The target was the type III secretion protein HrpB1 from Burkholderiales.

Target sequence: MNLMLQVKRREFVQGLVEIASVGMSQNLLDDAEDIVACVRQLRPKLDQLDFLDAWIAILRGEWQQAARIARAAIERSGDWPFGTAILAYCQYATGDPTWSINAERVLAQPEAGDARELMRMLLGRVDPESIGANEMILQAISSGQSTAVELSAVRA

Starting minibinder sequence: DDDADDFLKFFAAFMILINKVLDAGDDKSIEKLLEVFFKVLDKAEKNLWELLKDAEEDDDDDDEAVKLLKKVLKRIERLKKAIEYNKKVLKKLD

The two are predicted to dock like this:
Amino acid sequence: MNLMLQVKRREFVQGLVEIASVGMSQNLLDDAEDIVACVRQLRPKLDQLDFLDAWIAILRGEWQQAARIARAAIERSGDWPFGTAILAYCQYATGDPTWSINAERVLAQPEAGDARELMRMLLGRVDPESIGANEMILQAISSGQSTAVELSAVRA
Amino acid sequence: DDDADDFLKFFAAFMILINKVLDAGDDKSIEKLLEVFFKVLDKAEKNLWELLKDAEEDDDDDDEAVKLLKKVLKRIERLKKAIEYNKKVLKKLD
């Protein structure tokens, strides 16, 4: 068995993202960061993983570092609603008045679905219409199977 | 369409769900969330141990991958302990 091929499978890497997310939720940020480093080792060219680094920086109160990460990722990826939401949140937390421009940019994009919901959550607003989708994600996680596969099927 | 989109969408949905459960403030919903976290970690741990067991029986496997699996297992152990502690704290508040 080629172990490196097994750990590079999308389902395994998705599992690492799940583990890191649990770590962040429990405020075990060093552990979460180590798991993100493992994800990056398996996906070294996915610049969007900088979102996870930025989120860990936010949880540490390192607002300027999170903003730098988000800004750099936006420049590499172009119009990236997840990155713009993070940047707006960092600007809000540090009193930068441009936060509202970036927040409005994210909220105004209907196609930016999950990033819009994240922006609302960060600004203290929750969209009740997303509850059903979240329950399906939680149910998929609790079933203990490949979470990425089950989430893909639900979204189809 | 690539892996990055799936990972970010999952993470965003996961964080939104956690925030909604915490905002509701219901101890039973929070306890259920912690149980889900533990099951996720426990299943991942079992999968990693199976991969490690197979790798130790196969001389062709990459030392880099073995080091990665052992690192992740160490972090899973710490996360499971943290969740057990948080479950105890939650029960004391009842």

All structures and binding effects described here were predicted by computation, and none were measured.

The first mutant carried A4V and I16V in the binder's helix 1 and L41W in helix 2. Against the target, it was predicted to perform far worse than the starting design, which remained the current lead. Binder A4 had rested against target L46 and Q48, I16 against target E117 and L118, and L41 against target I19. The mutant could not be placed reliably, so its contacts were unknown. Extra bulk at position 4 or 41 may have crowded the interface, but no single replacement could be blamed.

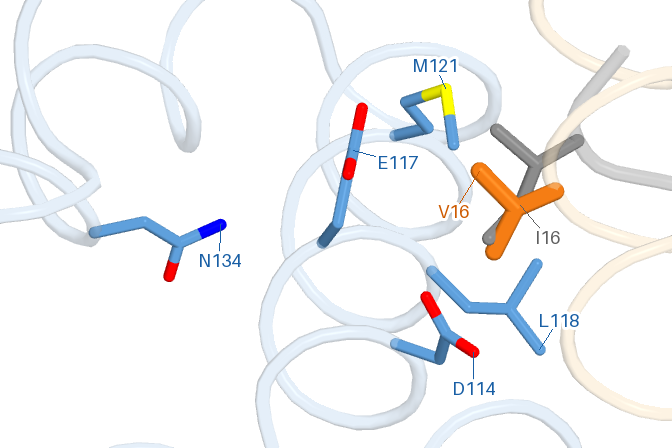
Binder I16V is shown with the old side chain in gray, the new one in orange, and target D114, E117, L118 and M121 in blue. Throughout, dashed lines are the polar contacts of just the one model drawn; some don't hold up in repeat predictions, and the text doesn't count them.

The F11D, L41F, R75E mutant lost much of the current lead's predicted affinity and was dropped. Binder F11, in helix 1, had occupied a largely hydrophobic patch formed by target S21, M24, F51, L52 and W55, while binder R75, in helix 3, had made salt bridges with target D31 and D34. No dependable pose emerged. Aspartate probably paid a high price for burying its charge, and glutamate would likely have been repelled by the acidic pair. A ring at binder position 41 may have added strain.

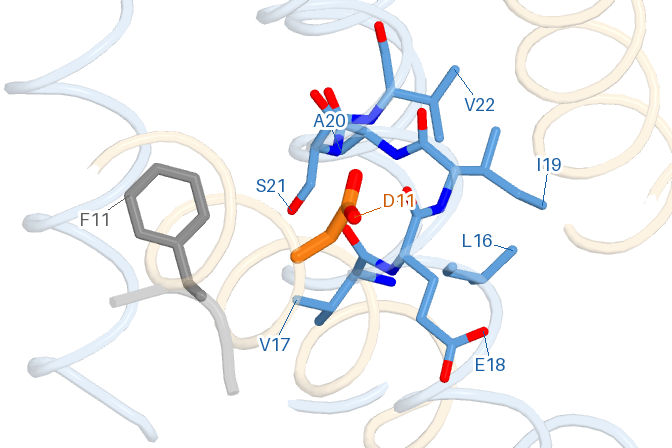
Binder F11D is shown with target residues L16 through V22.

The effect of F11Y with A55I on predicted binding was negative, and the current lead stood. Binder Y11 kept target M24, F51, L52 and W55 as neighbors and hydrogen-bonded to W55, but lost S21. In helix 2, binder I55 settled against target L3, which alanine had only grazed. Elsewhere, binder F10 gained target V17, while contacts with target M4, R10 and L118 disappeared. The new interactions apparently did not repay these losses or the cost of taking a hydroxyl out of water.

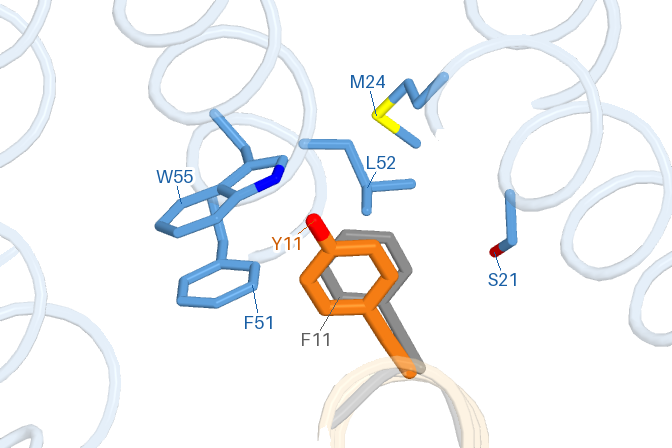
Binder F11Y is shown with target S21, M24, F51, L52 and W55.

Next came L41V and L48R, both in helix 2. All told, this mutant was predicted to bind far more weakly than the current lead and was set aside. The binder's leucines had covered target I19 and F12, respectively, and without them the model found no convincing arrangement. Valine may have been too short to reach its partner, and arginine would have brought a charge to a hydrophobic spot shared with binder L51, L68 and L69.

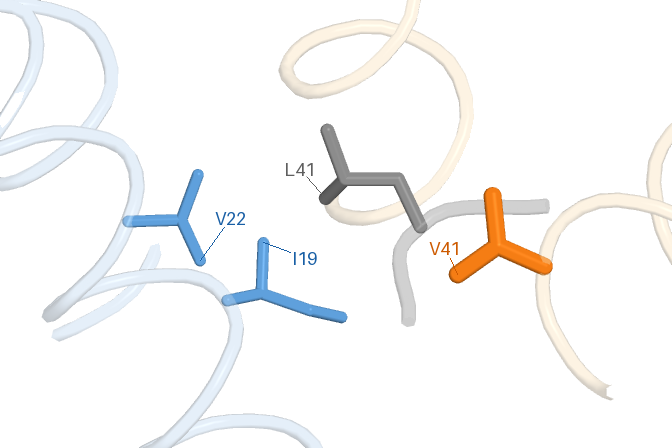
Binder L41V is shown with target I19 and V22.

After L8Q and L51R, modelled affinity for the target was sharply reduced, so neither was kept. Binder L8, in helix 1, had lain among target Q48, F51, W80 and F82, and binder L51, in helix 2, had met target L3, Q6 and F12. The mutant's position on the target was uncertain. Both replacements put polar groups where leucine had covered aromatic rings, which plausibly weakened the hydrophobic packing of both helices.

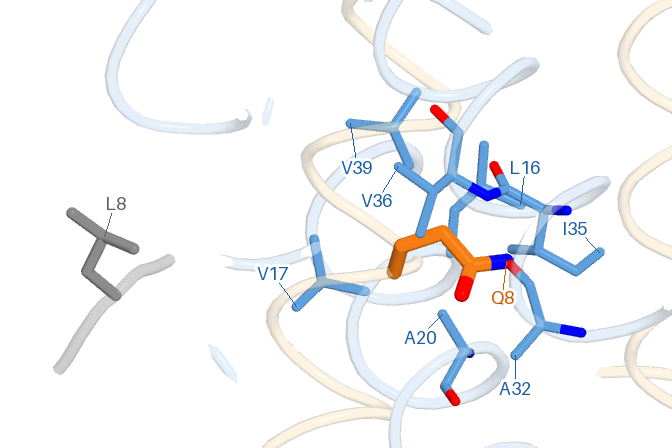
Binder L8Q is shown with target L16, V17, A20, A32, I35, V36 and V39.

Predicted affinity for the helix 3 mutant L69V, V72W, L79V went down steeply, leaving the current lead in place. Binder L69 had contacted target L3, V7 and F12, V72 had fitted against target L16, I35 and C38, and L79 had reached target G23 and L28. With no trustworthy pose, the cause could only be inferred. Tryptophan may have pushed the helix away from the target just as the shorter flanking side chains lost their reach.

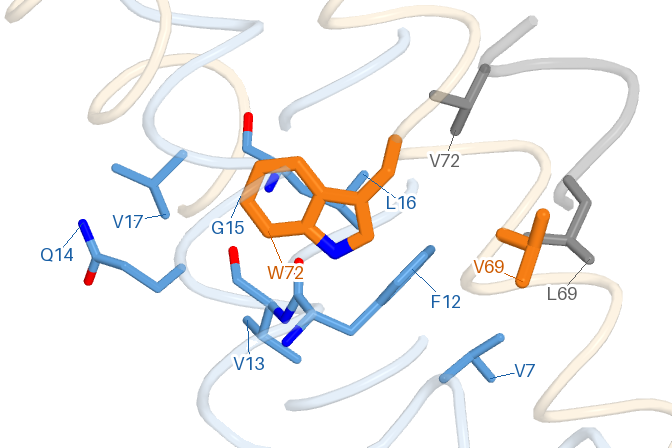
Binder V72W and L69V are shown with target V7 and residues F12 through V17.

Against the target, the helix 1 mutant F11H, L17V was predicted to perform on par with the current lead, and it was not adopted. Binder H11 stayed against target S21, M24, F51 and L52, gaining a hydrogen bond to S21 but losing W55. Binder position 17 had no lasting target contact in either form, while binder K9 and I18 picked up target D114 and S25, respectively. A flat, mostly uncharged ring seemed able to stand in for phenylalanine, perhaps because its polar group found a partner without disturbing the rest of the interface.

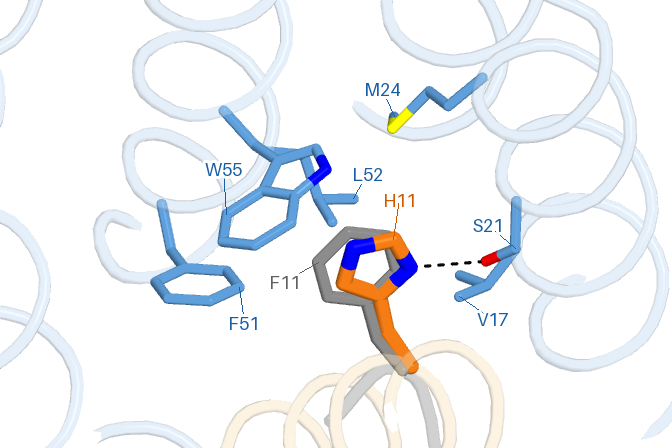
Binder F11H is shown with target S21, M24, F51, L52 and W55.

The A44V, A65S mutant roughly kept the current lead's computed affinity and did not displace it. In helix 2, binder V44 added target G15 to the existing contact with I19. In helix 3, binder S65 held on to target L3 but exchanged M4 for V7. The pose shifted, bringing binder F37 to target Q26 while separating binder E64 from target M4 and Q41, and binder V72 from target I35. The gains and losses appeared to cancel.

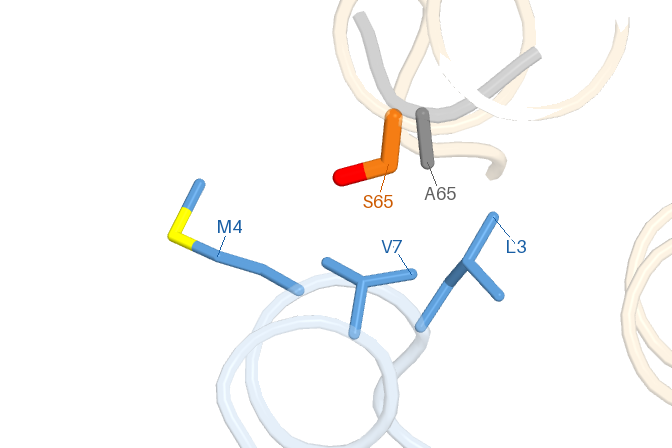
Binder A65S is shown with target L3, M4 and V7.

The effect of L17K with A44R on predicted binding was positive, and this mutant became the current lead. Where alanine had touched only target I19, binder R44 lay along G15 and I19 and formed a salt bridge with target E18. Arginine suits such a site because its hydrocarbon stem can cover nonpolar surface while its tip reaches an acid. Binder K17 made no steady target contact, but binder K20 gained a salt bridge to target E117, and binder F10 reached target V17. Either replacement could have contributed, and both were carried forward.

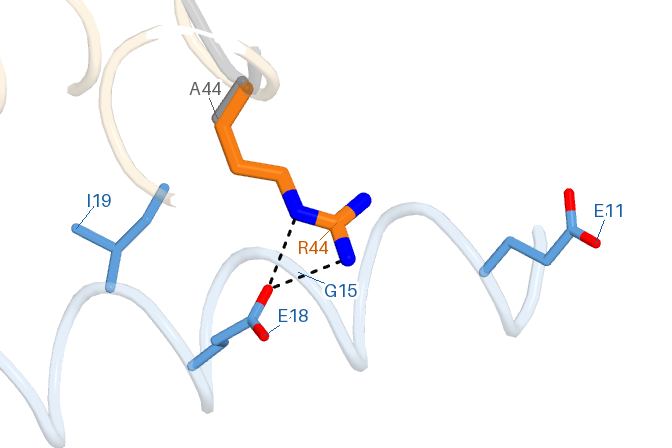
Binder A44R is shown with target E11, G15, E18 and I19.

All told, the D6Y, R44Y, V72R mutant was expected to bind far more weakly than the current lead and was discarded. It had no reliable placement on the target. The tyrosines removed the charges that had paired binder D6, in helix 1, with target R10, and binder R44 with target E18. Arginine at binder position 72 may also have been too large, as suspected for tryptophan, and too polar for target L16, I35 and C38.

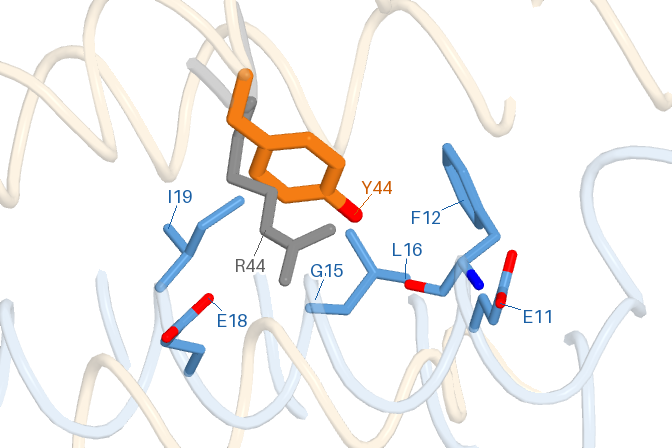
Binder R44Y is shown with target F12, G15, E18 and I19.

After the helix 1 replacements L8F, I16V and L22V, predicted affinity was essentially unchanged, as was the current lead. Binder F8 met the same target residues as leucine had: Q48, F51, W80 and F82. Binder V16 kept target E117 and traded L118 for M121, while V22 only brushed target I137. Binder F7 lost its contact with target R10. These sites seemed to accept conservative hydrophobic replacements, which made A4V and L41W the likelier causes of the first mutant's decline.

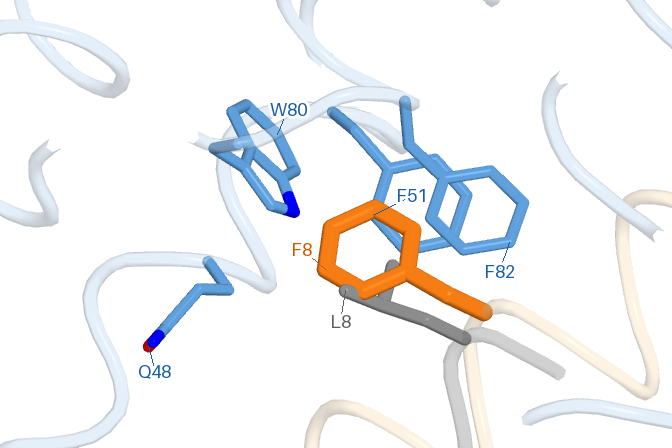
Binder L8F is shown with target Q48, F51, W80 and F82.

Predicted affinity for the F7N, R44Q mutant stayed about the same, and the current lead was retained. Binder F7, in helix 1, had spread across target R10, V13, Q14, V17 and L46, whereas asparagine scarcely reached R10 and Q14. Binder Q44 still lay on target G15 and I19 but lacked the salt bridge to E18. Binder M15 gained target F51, and binder F10 lost target V17. The contacts did not explain why so much could be given up, and the result cautioned against crediting the earlier gain to the R44 salt bridge alone.

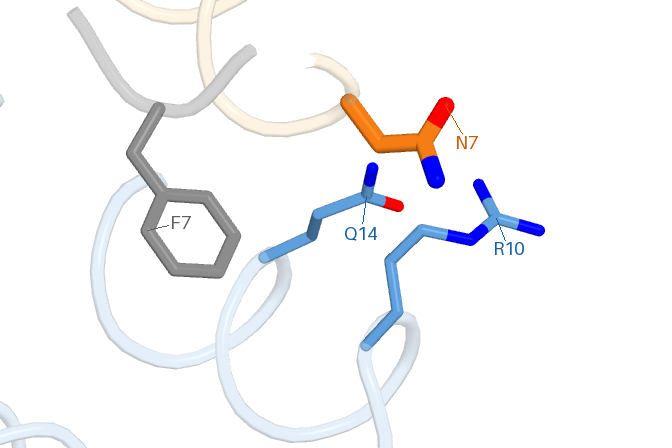
Binder F7N is shown with target R10 and Q14.

Against the target, the L8V, L68W, R75Y mutant was predicted to perform far worse than the current lead and was not kept. Binder V8 no longer reached target W80. In helix 3, binder W68 retained target C38 and L42 but lost F12 and Q41. Binder Y75 lay against target I19, D31, A32 and I35 and hydrogen-bonded to the I19 backbone, but the salt bridges to D31 and D34 were gone. Binder E64 and K71 also lost contacts, suggesting that added bulk and lost charge pairing had together loosened helix 3.

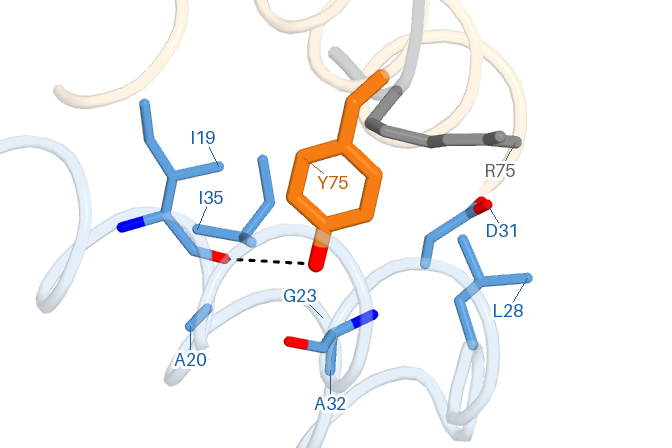
Binder R75Y is shown with target I19, D31, A32 and I35.

The helix 1 mutant K20L, L22I kept about the same modelled affinity, so the current lead stayed. Binder L20 exchanged the salt bridge with target E117 for packing against target M121, T147 and V149, and binder I22 gained a contact with target S25. Binder M15 reached target F51, while binder D58 lost its hydrogen bond to the backbone of target M1. The added nonpolar contact apparently only balanced the polar interactions lost.

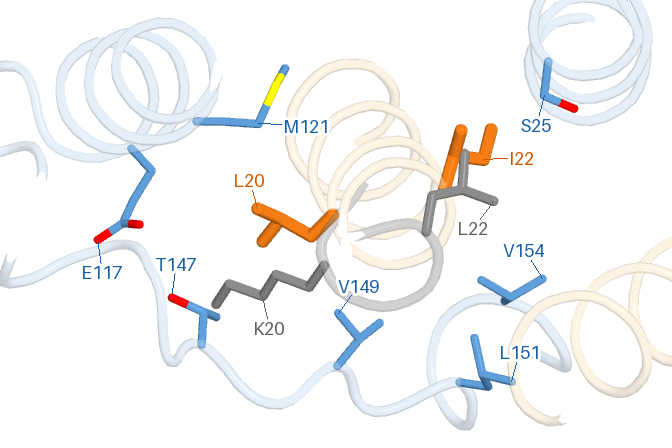
Binder K20L and L22I are shown with target S25, E117, M121, T147 and V149.

The effect of D2P, K9E and K71F on predicted binding was positive, making this mutant the current lead. In helix 3, binder F71 covered target D34 as well as C38, which lysine had already touched. Neither P2, in the binder's N-terminal loop, nor E9, in helix 1, held a steady target contact, and K9 had only skimmed target D114. Binder D1 gained a salt bridge with target R43, and binder I16 reached target F82, although binder L8 lost target F51 and F82, and binder F11 lost F51. The broader ring may have helped, or proline may have positioned the N-terminus, but no mutant separated these effects.

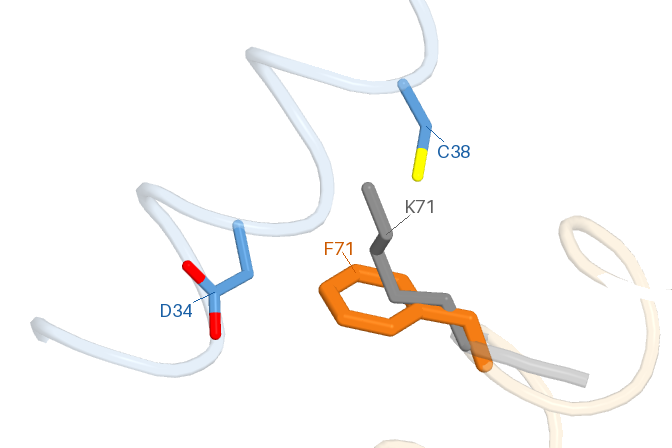
Binder K71F is shown with target D34 and C38.

All told, the A4I, L68A, R78Y mutant was predicted to bind far more weakly than the current lead and was dropped. Binder A4 had sat against target Q48, L68 against target F12, C38 and L42, and R78, in helix 3, had paired with target D31. The model gave no credible complex. Alanine probably left a hydrophobic gap, tyrosine could not keep the salt bridge, and isoleucine may have crowded position 4, as suspected earlier for valine.

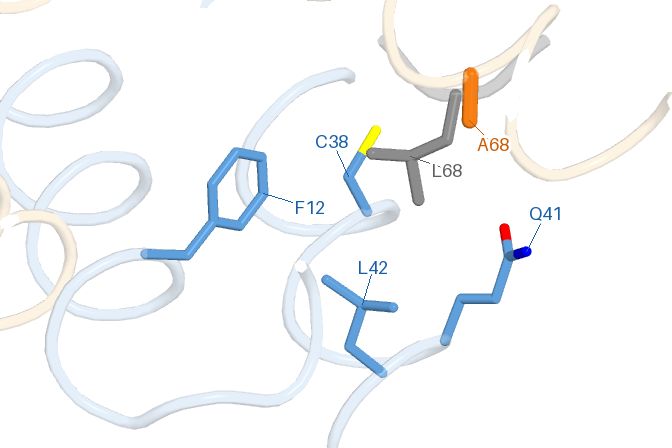
Binder L68A is shown with target F12, C38, Q41 and L42.

The best design overall carried D2P, K9E, L17K, A44R and K71F. It was predicted to bind better than the starting design, and its interface was modelled with confidence.

Final sequence: DPDADDFLEFFAAFMIKINKVLDAGDDKSIEKLLEVFFKVLDKREKNLWELLKDAEEDDDDDDEAVKLLKFVLKRIERLKKAIEYNKKVLKKLD

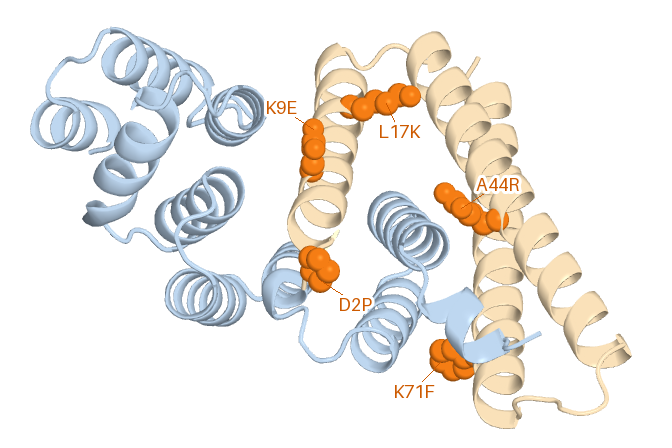
The final complex is shown with the target in pale blue, the binder in pale orange, and the side chains that differ from the start as orange spheres.

For HrpB1, the predictions favored a broad hydrophobic interface spanning all three binder helices, supported by complementary charges. In helix 1, they favored leucine or phenylalanine at position 8 near target W80, and phenylalanine at 11 near target M24, L52 and W55, with histidine tolerated. In helices 2 and 3, they favored keeping binder L41 on target I19, binder L48, L51, L68 and L69 around target F12, and a compact valine at 72. Binder R75 and R78 matched the acidic patch at target D31 and D34, while binder D1, D3 and D6 matched target R43 and R10. Arginine at binder position 44 and phenylalanine at 71 each accompanied a predicted gain, and positions 7, 16, 20 and 22 accepted the changes in at least one mutant.

The predictions disfavored mutants that put charge into the hydrophobic patches, enlarged binder positions 4, 41 or 72, shortened the interface leucines, or removed the helix 3 arginines. Because every mutant combined replacements, these preferences were firmer for the combinations than for any single position.